Student: What is the target, and which part of it matters here?

Tutor: It is a thioesterase domain-containing protein from Lactobacillaceae, possibly just one domain of it. The site is a surface of beta strands and neighboring loops, with charged, aliphatic and aromatic side chains. All structures and binding effects discussed here are computed predictions, with no laboratory measurement behind them.

Student: The target sequence is: MNLLEELNIKIEHSTSQKTIISLKVSDVIKQPYGFVHGGINAVLAETAASIAANCVAPDGQIAIGASVNTNHLTPVSYGVLKAIAHPIHIGGSLQVWQVEIFQFPLHKLSSTSVVTTVFHAAPK

The binder is a nanobody, numbered sequentially along its chain, and starts as: QLQLVESGGGLVQAGGSLRLSCTASGSFANAGWFRQGPGKEREFVAYIISDDGSTYYADSVKGRFTISRDNAKNTLYLQMNSLKSEDTAVYYCAAEFYPYSLELVWGKGTRVTVSS

In silico complex, binder last:
Amino acid sequence: MNLLEELNIKIEHSTSQKTIISLKVSDVIKQPYGFVHGGINAVLAETAASIAANCVAPDGQIAIGASVNTNHLTPVSYGVLKAIAHPIHIGGSLQVWQVEIFQFPLHKLSSTSVVTTVFHAAPK
Amino acid sequence: QLQLVESGGGLVQAGGSLRLSCTASGSFANAGWFRQGPGKEREFVAYIISDDGSTYYADSVKGRFTISRDNAKNTLYLQMNSLKSEDTAVYYCAAEFYPYSLELVWGKGTRVTVSS
Repeated sequence: MNLLEELNIKIEHSTSQKTIISLKVSDVIKQPYGFVHGGINAVLAETAASIAANCVAPDGQIAIGASVNTNHLTPVSYGVLKAIAHPIHIGGSLQVWQVEIFQFPLHKLSSTSVVTTVFHAAPK
Repeated sequence: QLQLVESGGGLVQAGGSLRLSCTASGSFANAGWFRQGPGKEREFVAYIISDDGSTYYADSVKGRFTISRDNAKNTLYLQMNSLKSEDTAVYYCAAEFYPYSLELVWGKGTRVTVSS
């Protein structure tokens, strides 16, 4: 079982121009004060960006994360986190993504990230 | 285009009950109810997740309000019990066209007035 399956991260839409994933808030992802751990924002951002990048990965290659820069704006304690990835740059070997994460049902912006992905040979 | 029409609002005495309905022109994903009281900003009331039926409520309505949906009729409901004067507001249905869409599709609202 991988991280996406364990956290029950769902892919709602996946194209290189717009990728949307969601995560239902559960106790396992919370820090001791009852808010979602800020690192979860980074996990979602990198995941959404990697899915978007894999839409344009050349045959035999996959996209993997090279860097994630995340700003945590509004703490979250319940509901659903929805991450939306859009391309900033799609190059032959390196791609850069803007990812915003919103809390539902309030539709509040929870974080914003810039993610760099690179192409890597796919596992056999 | 998805369109939403609320019904069931009206005048009710404190302690009473009302059931609001929201009929959609087609299928919708997650959905909920919001309200705007006199001189106040629109606030969250209740929400239901389409894939597992999970529900979320504002603290001010927990235990008194129940959200539900009938997918066969493309209809969302809000059962409001033990109404208080503070519940006086225009109630709006809102729905996601697809799961977790950024923008909600909004109804026009239905007015609920709770008299003392």

What does Glu96His do, near the start of the binder's CDR3 loop?

Tutor: We compare each variant with the template, meaning the best design so far. The starting template has no reliable placement on the target, so its residues have no known partners. Glu96His is expected to hurt. It removes a negative charge, but the variant's placement is also uncertain, so contacts cannot explain the result.

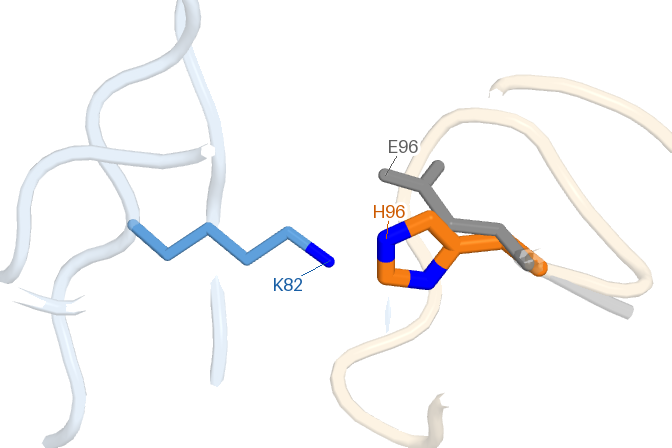
Glu96His is shown near target Lys82, with the old binder overlaid on the new pose, the old side chain gray, the new one orange and target residues blue. Here and below, any dashes link polar atoms that lie close in one sampled model; the text counts only contacts that most of the models share.

Student: What about Tyr56Thr, at the far end of CDR2?

Tutor: It underperforms in silico. A broad aromatic ring gives way to a small branched side chain, though neither has dependable contacts.

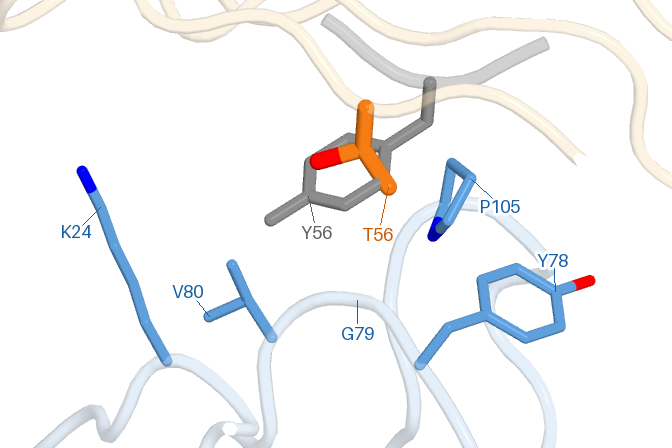
Tyr56Thr is shown with target Lys24, Tyr78, Gly79, Val80 and Pro105.

Student: And Tyr56Glu + Glu96Leu + Leu104Gln, spanning CDR2 and CDR3?

Tutor: The calculation disfavors it. Two largely hydrophobic residues turn polar and an acid turns hydrophobic, and their effects cannot be separated.

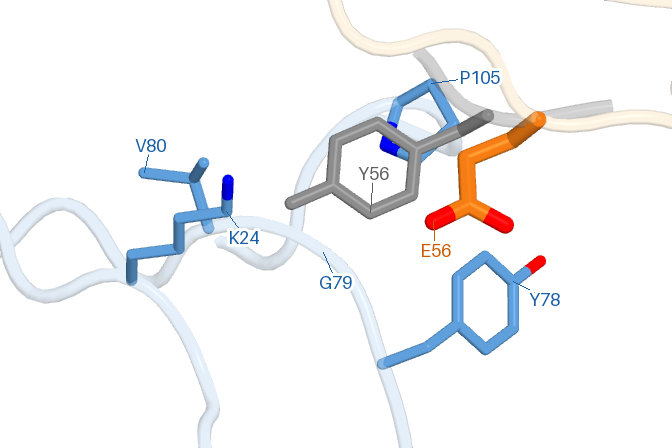
Tyr56Glu appears with target Lys24, Tyr78, Gly79, Val80 and Pro105.

Student: Tyr47Asn + Ser101Phe removes a ring just before CDR2 and adds one in CDR3. How does it fare?

Tutor: The pair is predicted to be damaging. No trustworthy pose emerges to show which change is responsible.

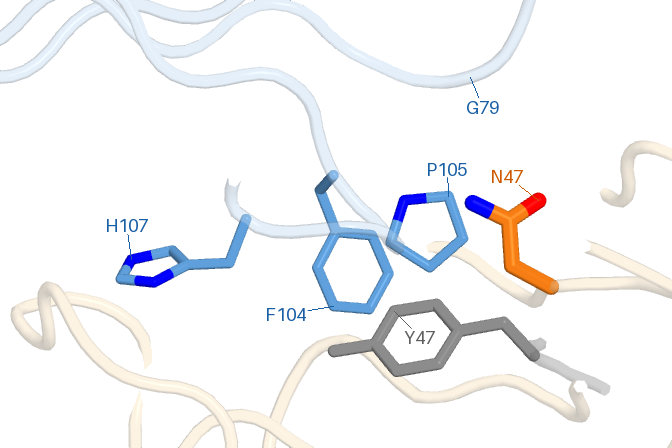
Tyr47Asn is drawn with target Gly79, Phe104, Pro105 and His107.

Student: What happens with Leu102Lys in CDR3?

Tutor: It is expected to hurt. A charge may be a poor substitute for a hydrophobic side chain here, though that inference rests on chemistry alone.

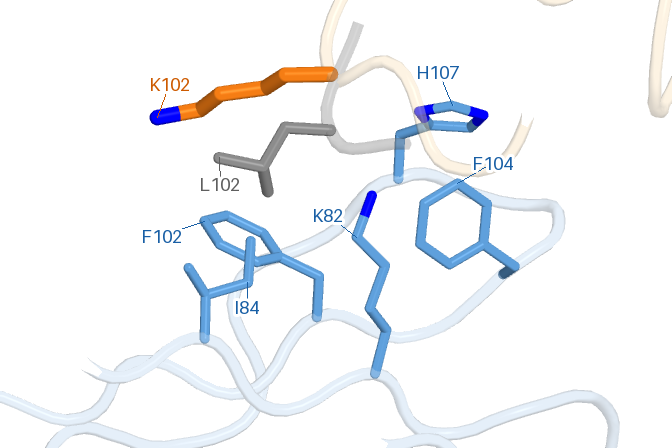
Leu102Lys is shown with target Lys82, Ile84, Phe102, Phe104 and His107.

Student: How about Asp51Glu + Glu96Gln + Leu102Thr?

Tutor: That underperforms in silico. It lengthens a CDR2 acid, neutralizes a CDR3 acid and makes position 102 smaller and more polar. The docking remains unresolved.

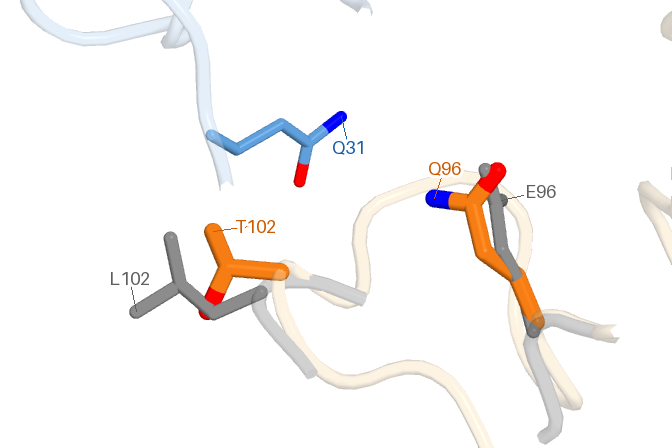
Leu102Thr and Glu96Gln appear with target Gln31, the old binder overlaid on the new pose.

Student: Tyr47Phe + Glu96Met makes two positions less polar. What is the result?

Tutor: The calculation disfavors it. A hydroxyl and a carboxylate disappear together, so neither loss can take the blame alone.

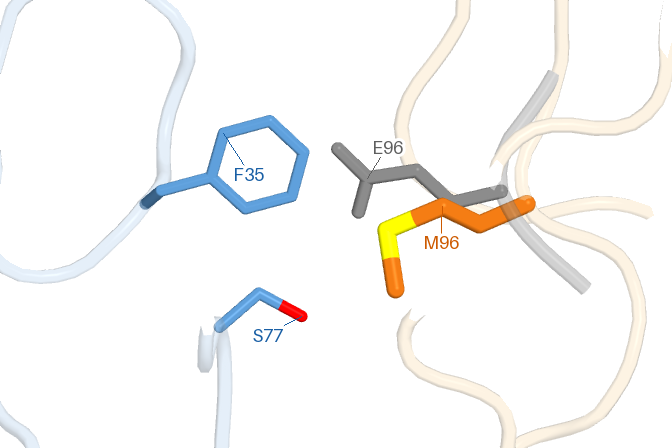
Glu96Met appears with target Phe35 and Ser77, the old binder overlaid on the new pose.

Student: And Tyr47Phe + Asp51Pro?

Tutor: This is also predicted to be damaging. Proline restricts the backbone and could distort CDR2, but the missing charge or hydroxyl might matter as much.

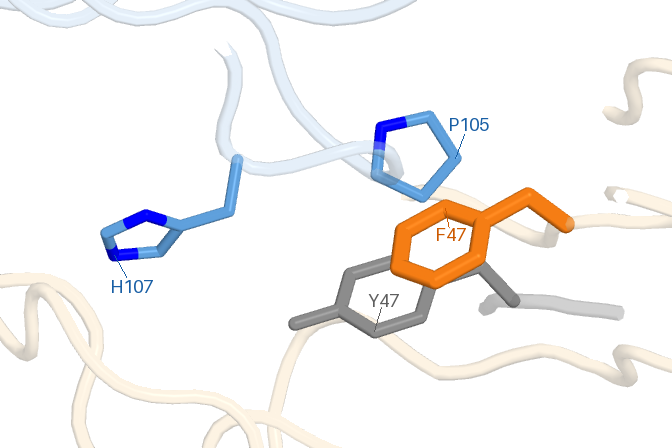
Tyr47Phe is drawn with target Pro105 and His107.

Student: What does Asp51Glu + Glu96Gln do with the binder's Leu102 left in place?

Tutor: It underperforms in silico, so this pair is unfavorable even without Leu102Thr. There are still no credible contacts to interpret.

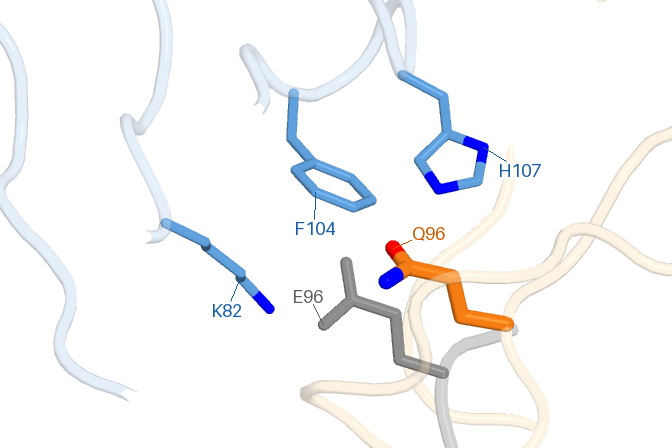
Glu96Gln is shown with target Lys82, Phe104 and His107.

Student: How does Glu96Gln + Tyr98Gly fare, with both mutations in CDR3?

Tutor: It is expected to hurt. Glycine removes a ring and may loosen the loop, but its effect is tangled with the lost charge.

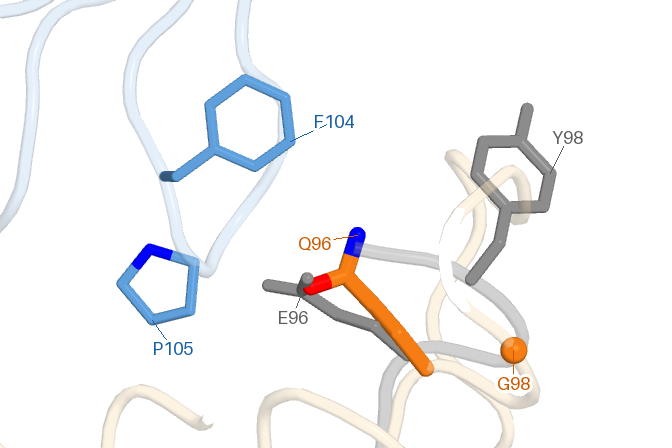
Glu96Gln and Tyr98Gly appear with target Phe104 and Pro105, the old binder overlaid on the new pose.

Student: And Glu96Gln by itself?

Tutor: The calculation disfavors it. Glutamine is about the size of glutamate but neutral, which suggests that the negative charge matters.

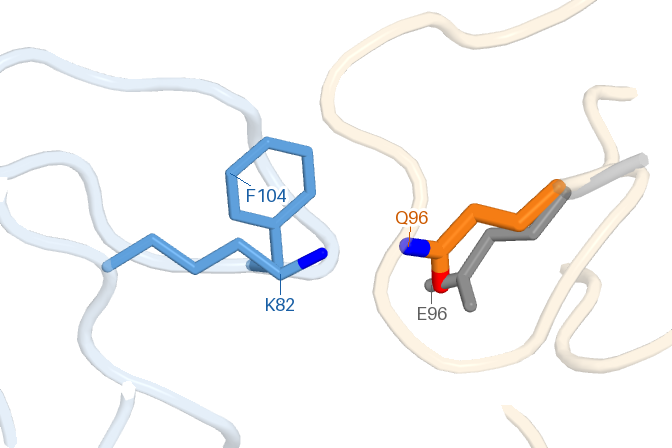
Glu96Gln appears with target Lys82 and Phe104, the old binder overlaid on the new pose.

Student: What about Asp52Asn, an acid turned into an amide in CDR2?

Tutor: It is predicted to be damaging. With shape nearly preserved, charge is again the likely cause, although the pose is too doubtful to assign a partner.

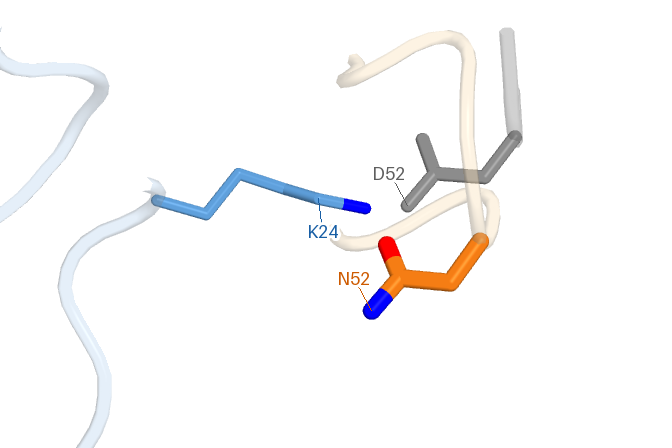
Asp52Asn is drawn with target Lys24.

Student: What comes of Asp52Ser + Tyr100Asn + Leu104Ser?

Tutor: It underperforms in silico. The same acid is lost along with two bulky CDR3 side chains, and any of these could contribute.

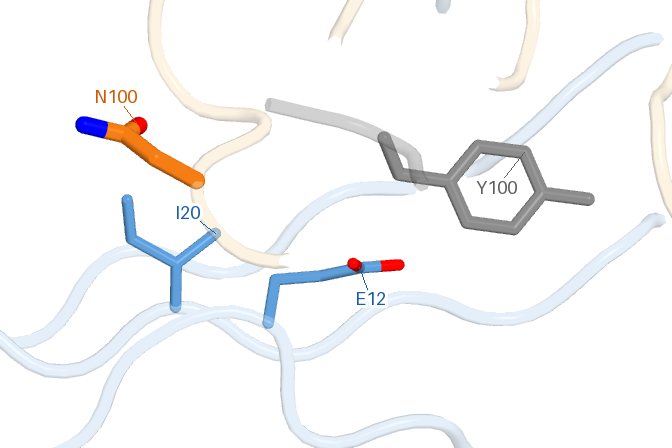
Tyr100Asn appears with target Glu12 and Ile20, the old binder overlaid on the new pose.

Student: And Tyr98Phe, which removes a hydroxyl from CDR3?

Tutor: It is predicted to be tolerated, coming out about level with the template, and is not carried forward. The hydroxyl seems dispensable in this poorly placed binder.

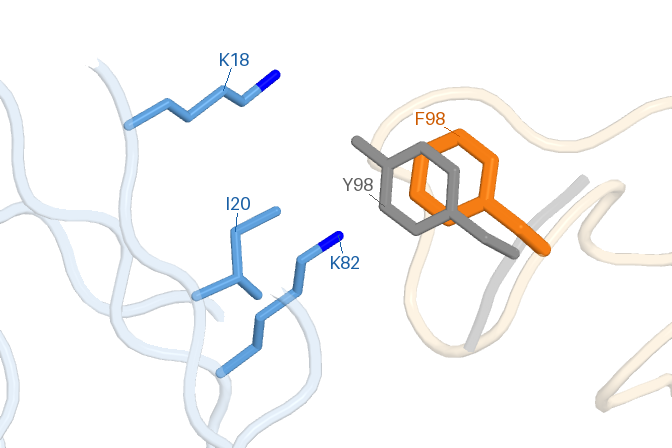
Tyr98Phe is shown with target Lys18, Ile20 and Lys82.

Student: What does the charge reversal Glu96Arg do?

Tutor: It is expected to hurt. Histidine, glutamine and arginine each fall short as single mutations, consistent with a preference for an acid here.

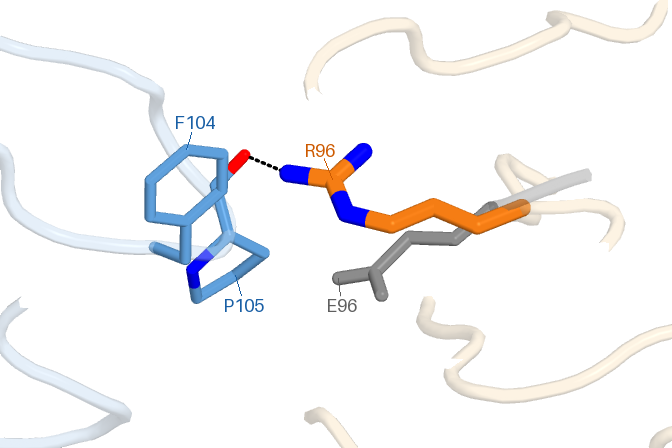
Glu96Arg appears with target Phe104 and Pro105, the old binder overlaid on the new pose.

Student: How about Tyr47Leu + Glu96Met + Leu102Arg?

Tutor: The calculation disfavors it, and the starting sequence remains the template. The result agrees with earlier ones for removing the acid at 96 or adding charge at 102, without isolating either.

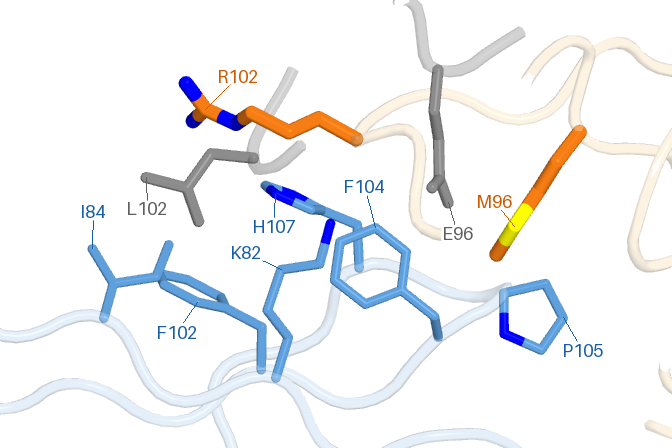
Leu102Arg and Glu96Met are drawn with target Lys82, Ile84, Phe102, Phe104, Pro105 and His107.

Student: What happens with Leu102Ile?

Tutor: The binder's Leu102 has no assignable contacts. This variant outperforms it by a wide margin in silico and becomes the template. The binder now has a defined pose, with its Ile102 nestled against target Ile20, Lys82, Ile84 and Phe102 and making a backbone hydrogen bond to target His107.

Leucine and isoleucine are isomers, so shape is the likely explanation. Isoleucine branches closer to the backbone, which favors an extended conformation and may fit this hydrophobic patch better. Threonine also branches there, but it is smaller and polar, and appears only alongside other mutations.

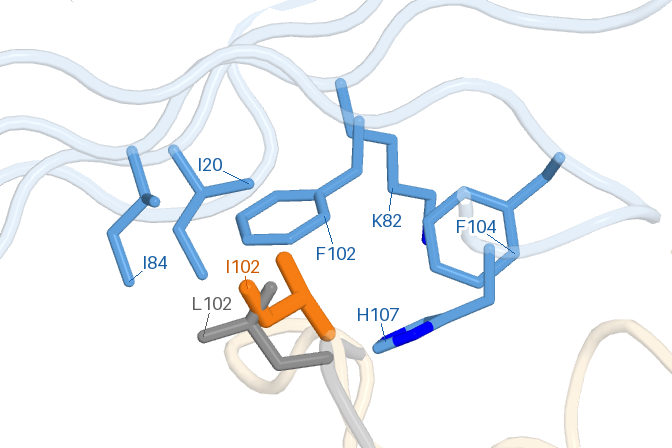
Leu102Ile is shown with target Ile20, Lys82, Ile84, Phe102, Phe104 and His107.

Student: On that template, what does Gly53Asp + Ser101Thr + Leu104Tyr do?

Tutor: Beforehand, the binder's Gly53 in CDR2 has no lasting contact, its Ser101 grazes target Ile20 and Lys82, and its Leu104 rests against target Phe104. The modelled interface improves greatly, and all three mutations join the template.

The binder's Tyr104 keeps the contact with target Phe104, reaches target Pro105 and hydrogen bonds to that proline's backbone. Binder Asp53 still has no steady partner, and Thr101 only brushes the same two residues. Elsewhere, binder Ile49 now meets target Lys24 and Val80, and binder Glu103 gains a hydrogen bond to target His107. Tyrosine is a plausible contributor, since it offers both a broad ring and a hydrogen bond donor to the target loop, but no variant isolates it.

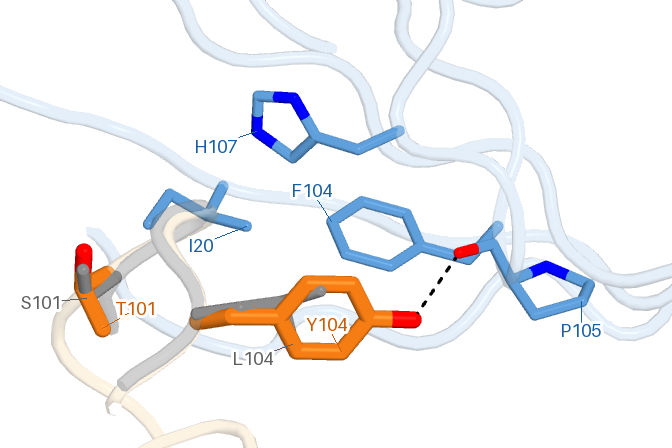
Leu104Tyr and Ser101Thr appear with target Ile20, Phe104, Pro105 and His107.

Student: And Ile49Leu + Pro99Gly, in CDR2 and CDR3?

Tutor: In the template, Ile49 lies against target Lys24 and Val80, and Pro99 against target Glu12. The pair is predicted to be advantageous and is carried forward.

Binder Leu49 keeps the same partners, while Gly99 trades the proline's contact for a backbone hydrogen bond to target Lys18. Binder Tyr98 gains its own backbone hydrogen bond to that lysine and settles against target Ile20, and binder Glu96 now presses on target Lys82. In exchange, binder Tyr100 leaves target His13, and binder Glu103 loses its bond to target His107. Glycine's flexibility may let CDR3 lie closer to the strands, though a contribution from leucine cannot be excluded.

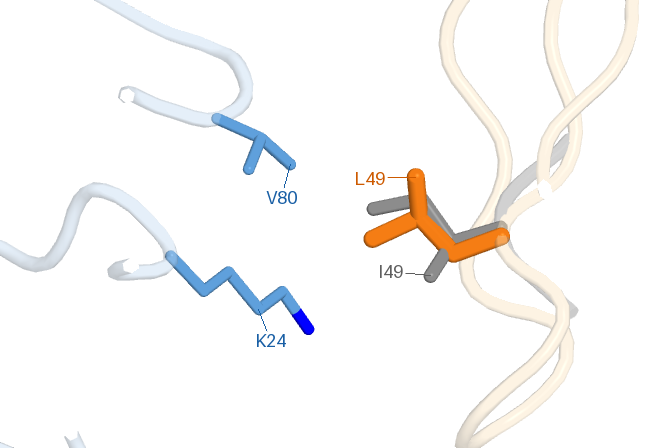
Ile49Leu is drawn with target Lys24 and Val80.

Student: Which design is best overall?

Tutor: The one carrying Ile49Leu + Gly53Asp + Pro99Gly + Ser101Thr + Leu102Ile + Leu104Tyr. It far outperforms the start in silico, and its interface is predicted with confidence. Its sequence is: QLQLVESGGGLVQAGGSLRLSCTASGSFANAGWFRQGPGKEREFVAYILSDDDSTYYADSVKGRFTISRDNAKNTLYLQMNSLKSEDTAVYYCAAEFYGYTIEYVWGKGTRVTVSS

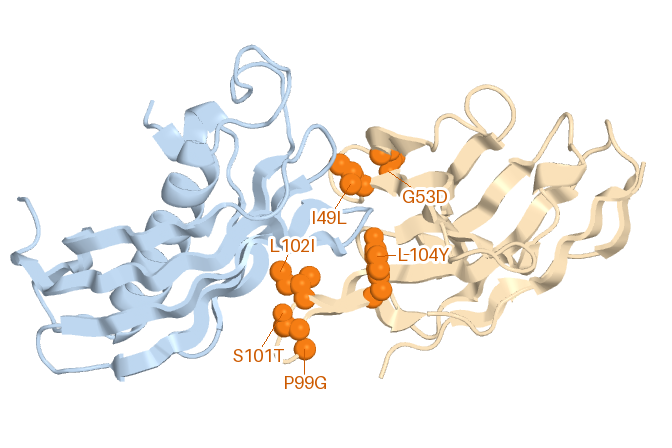
The final complex shows the target in pale blue and the binder in pale orange, with side chains that differ from the start as orange spheres.

Student: So what does this target want from a binder?

Tutor: The predictions favor a hydrophobic center supplied by CDR3. Isoleucine at binder position 102 has the clearest support, and in the final model it touches target Ile20, Lys82, Ile84, Phe102 and Phe104. Tyrosine at binder 104 lies against target Phe104 and His107 and bonds to the backbone of target Pro105. Glycine at binder 99 accompanies backbone bonds to target Lys18, while binder Tyr98 covers target Glu12 and Ile20, and binder Tyr100 engages target His86. The new tyrosine and glycine are supported only in combination with other mutations.

Around that center, the model favors aromatic and aliphatic side chains. Binder Phe44 and Tyr47 meet the target loop around Pro105, binder Leu49 meets target Lys24 and Val80, and binder Tyr56 meets target Tyr78 and Gly79. It also favors acids facing the target's lysines: binder Glu96 forms a salt bridge with target Lys82, and binder Asp52 with target Lys24. That may explain why neutralizing either is disfavored, although those comparisons come from a template with no settled pose.

The predictions therefore argue against removing those acids, putting a positive charge at binder 96 or 102, or replacing the ring at binder 56 with a small polar side chain.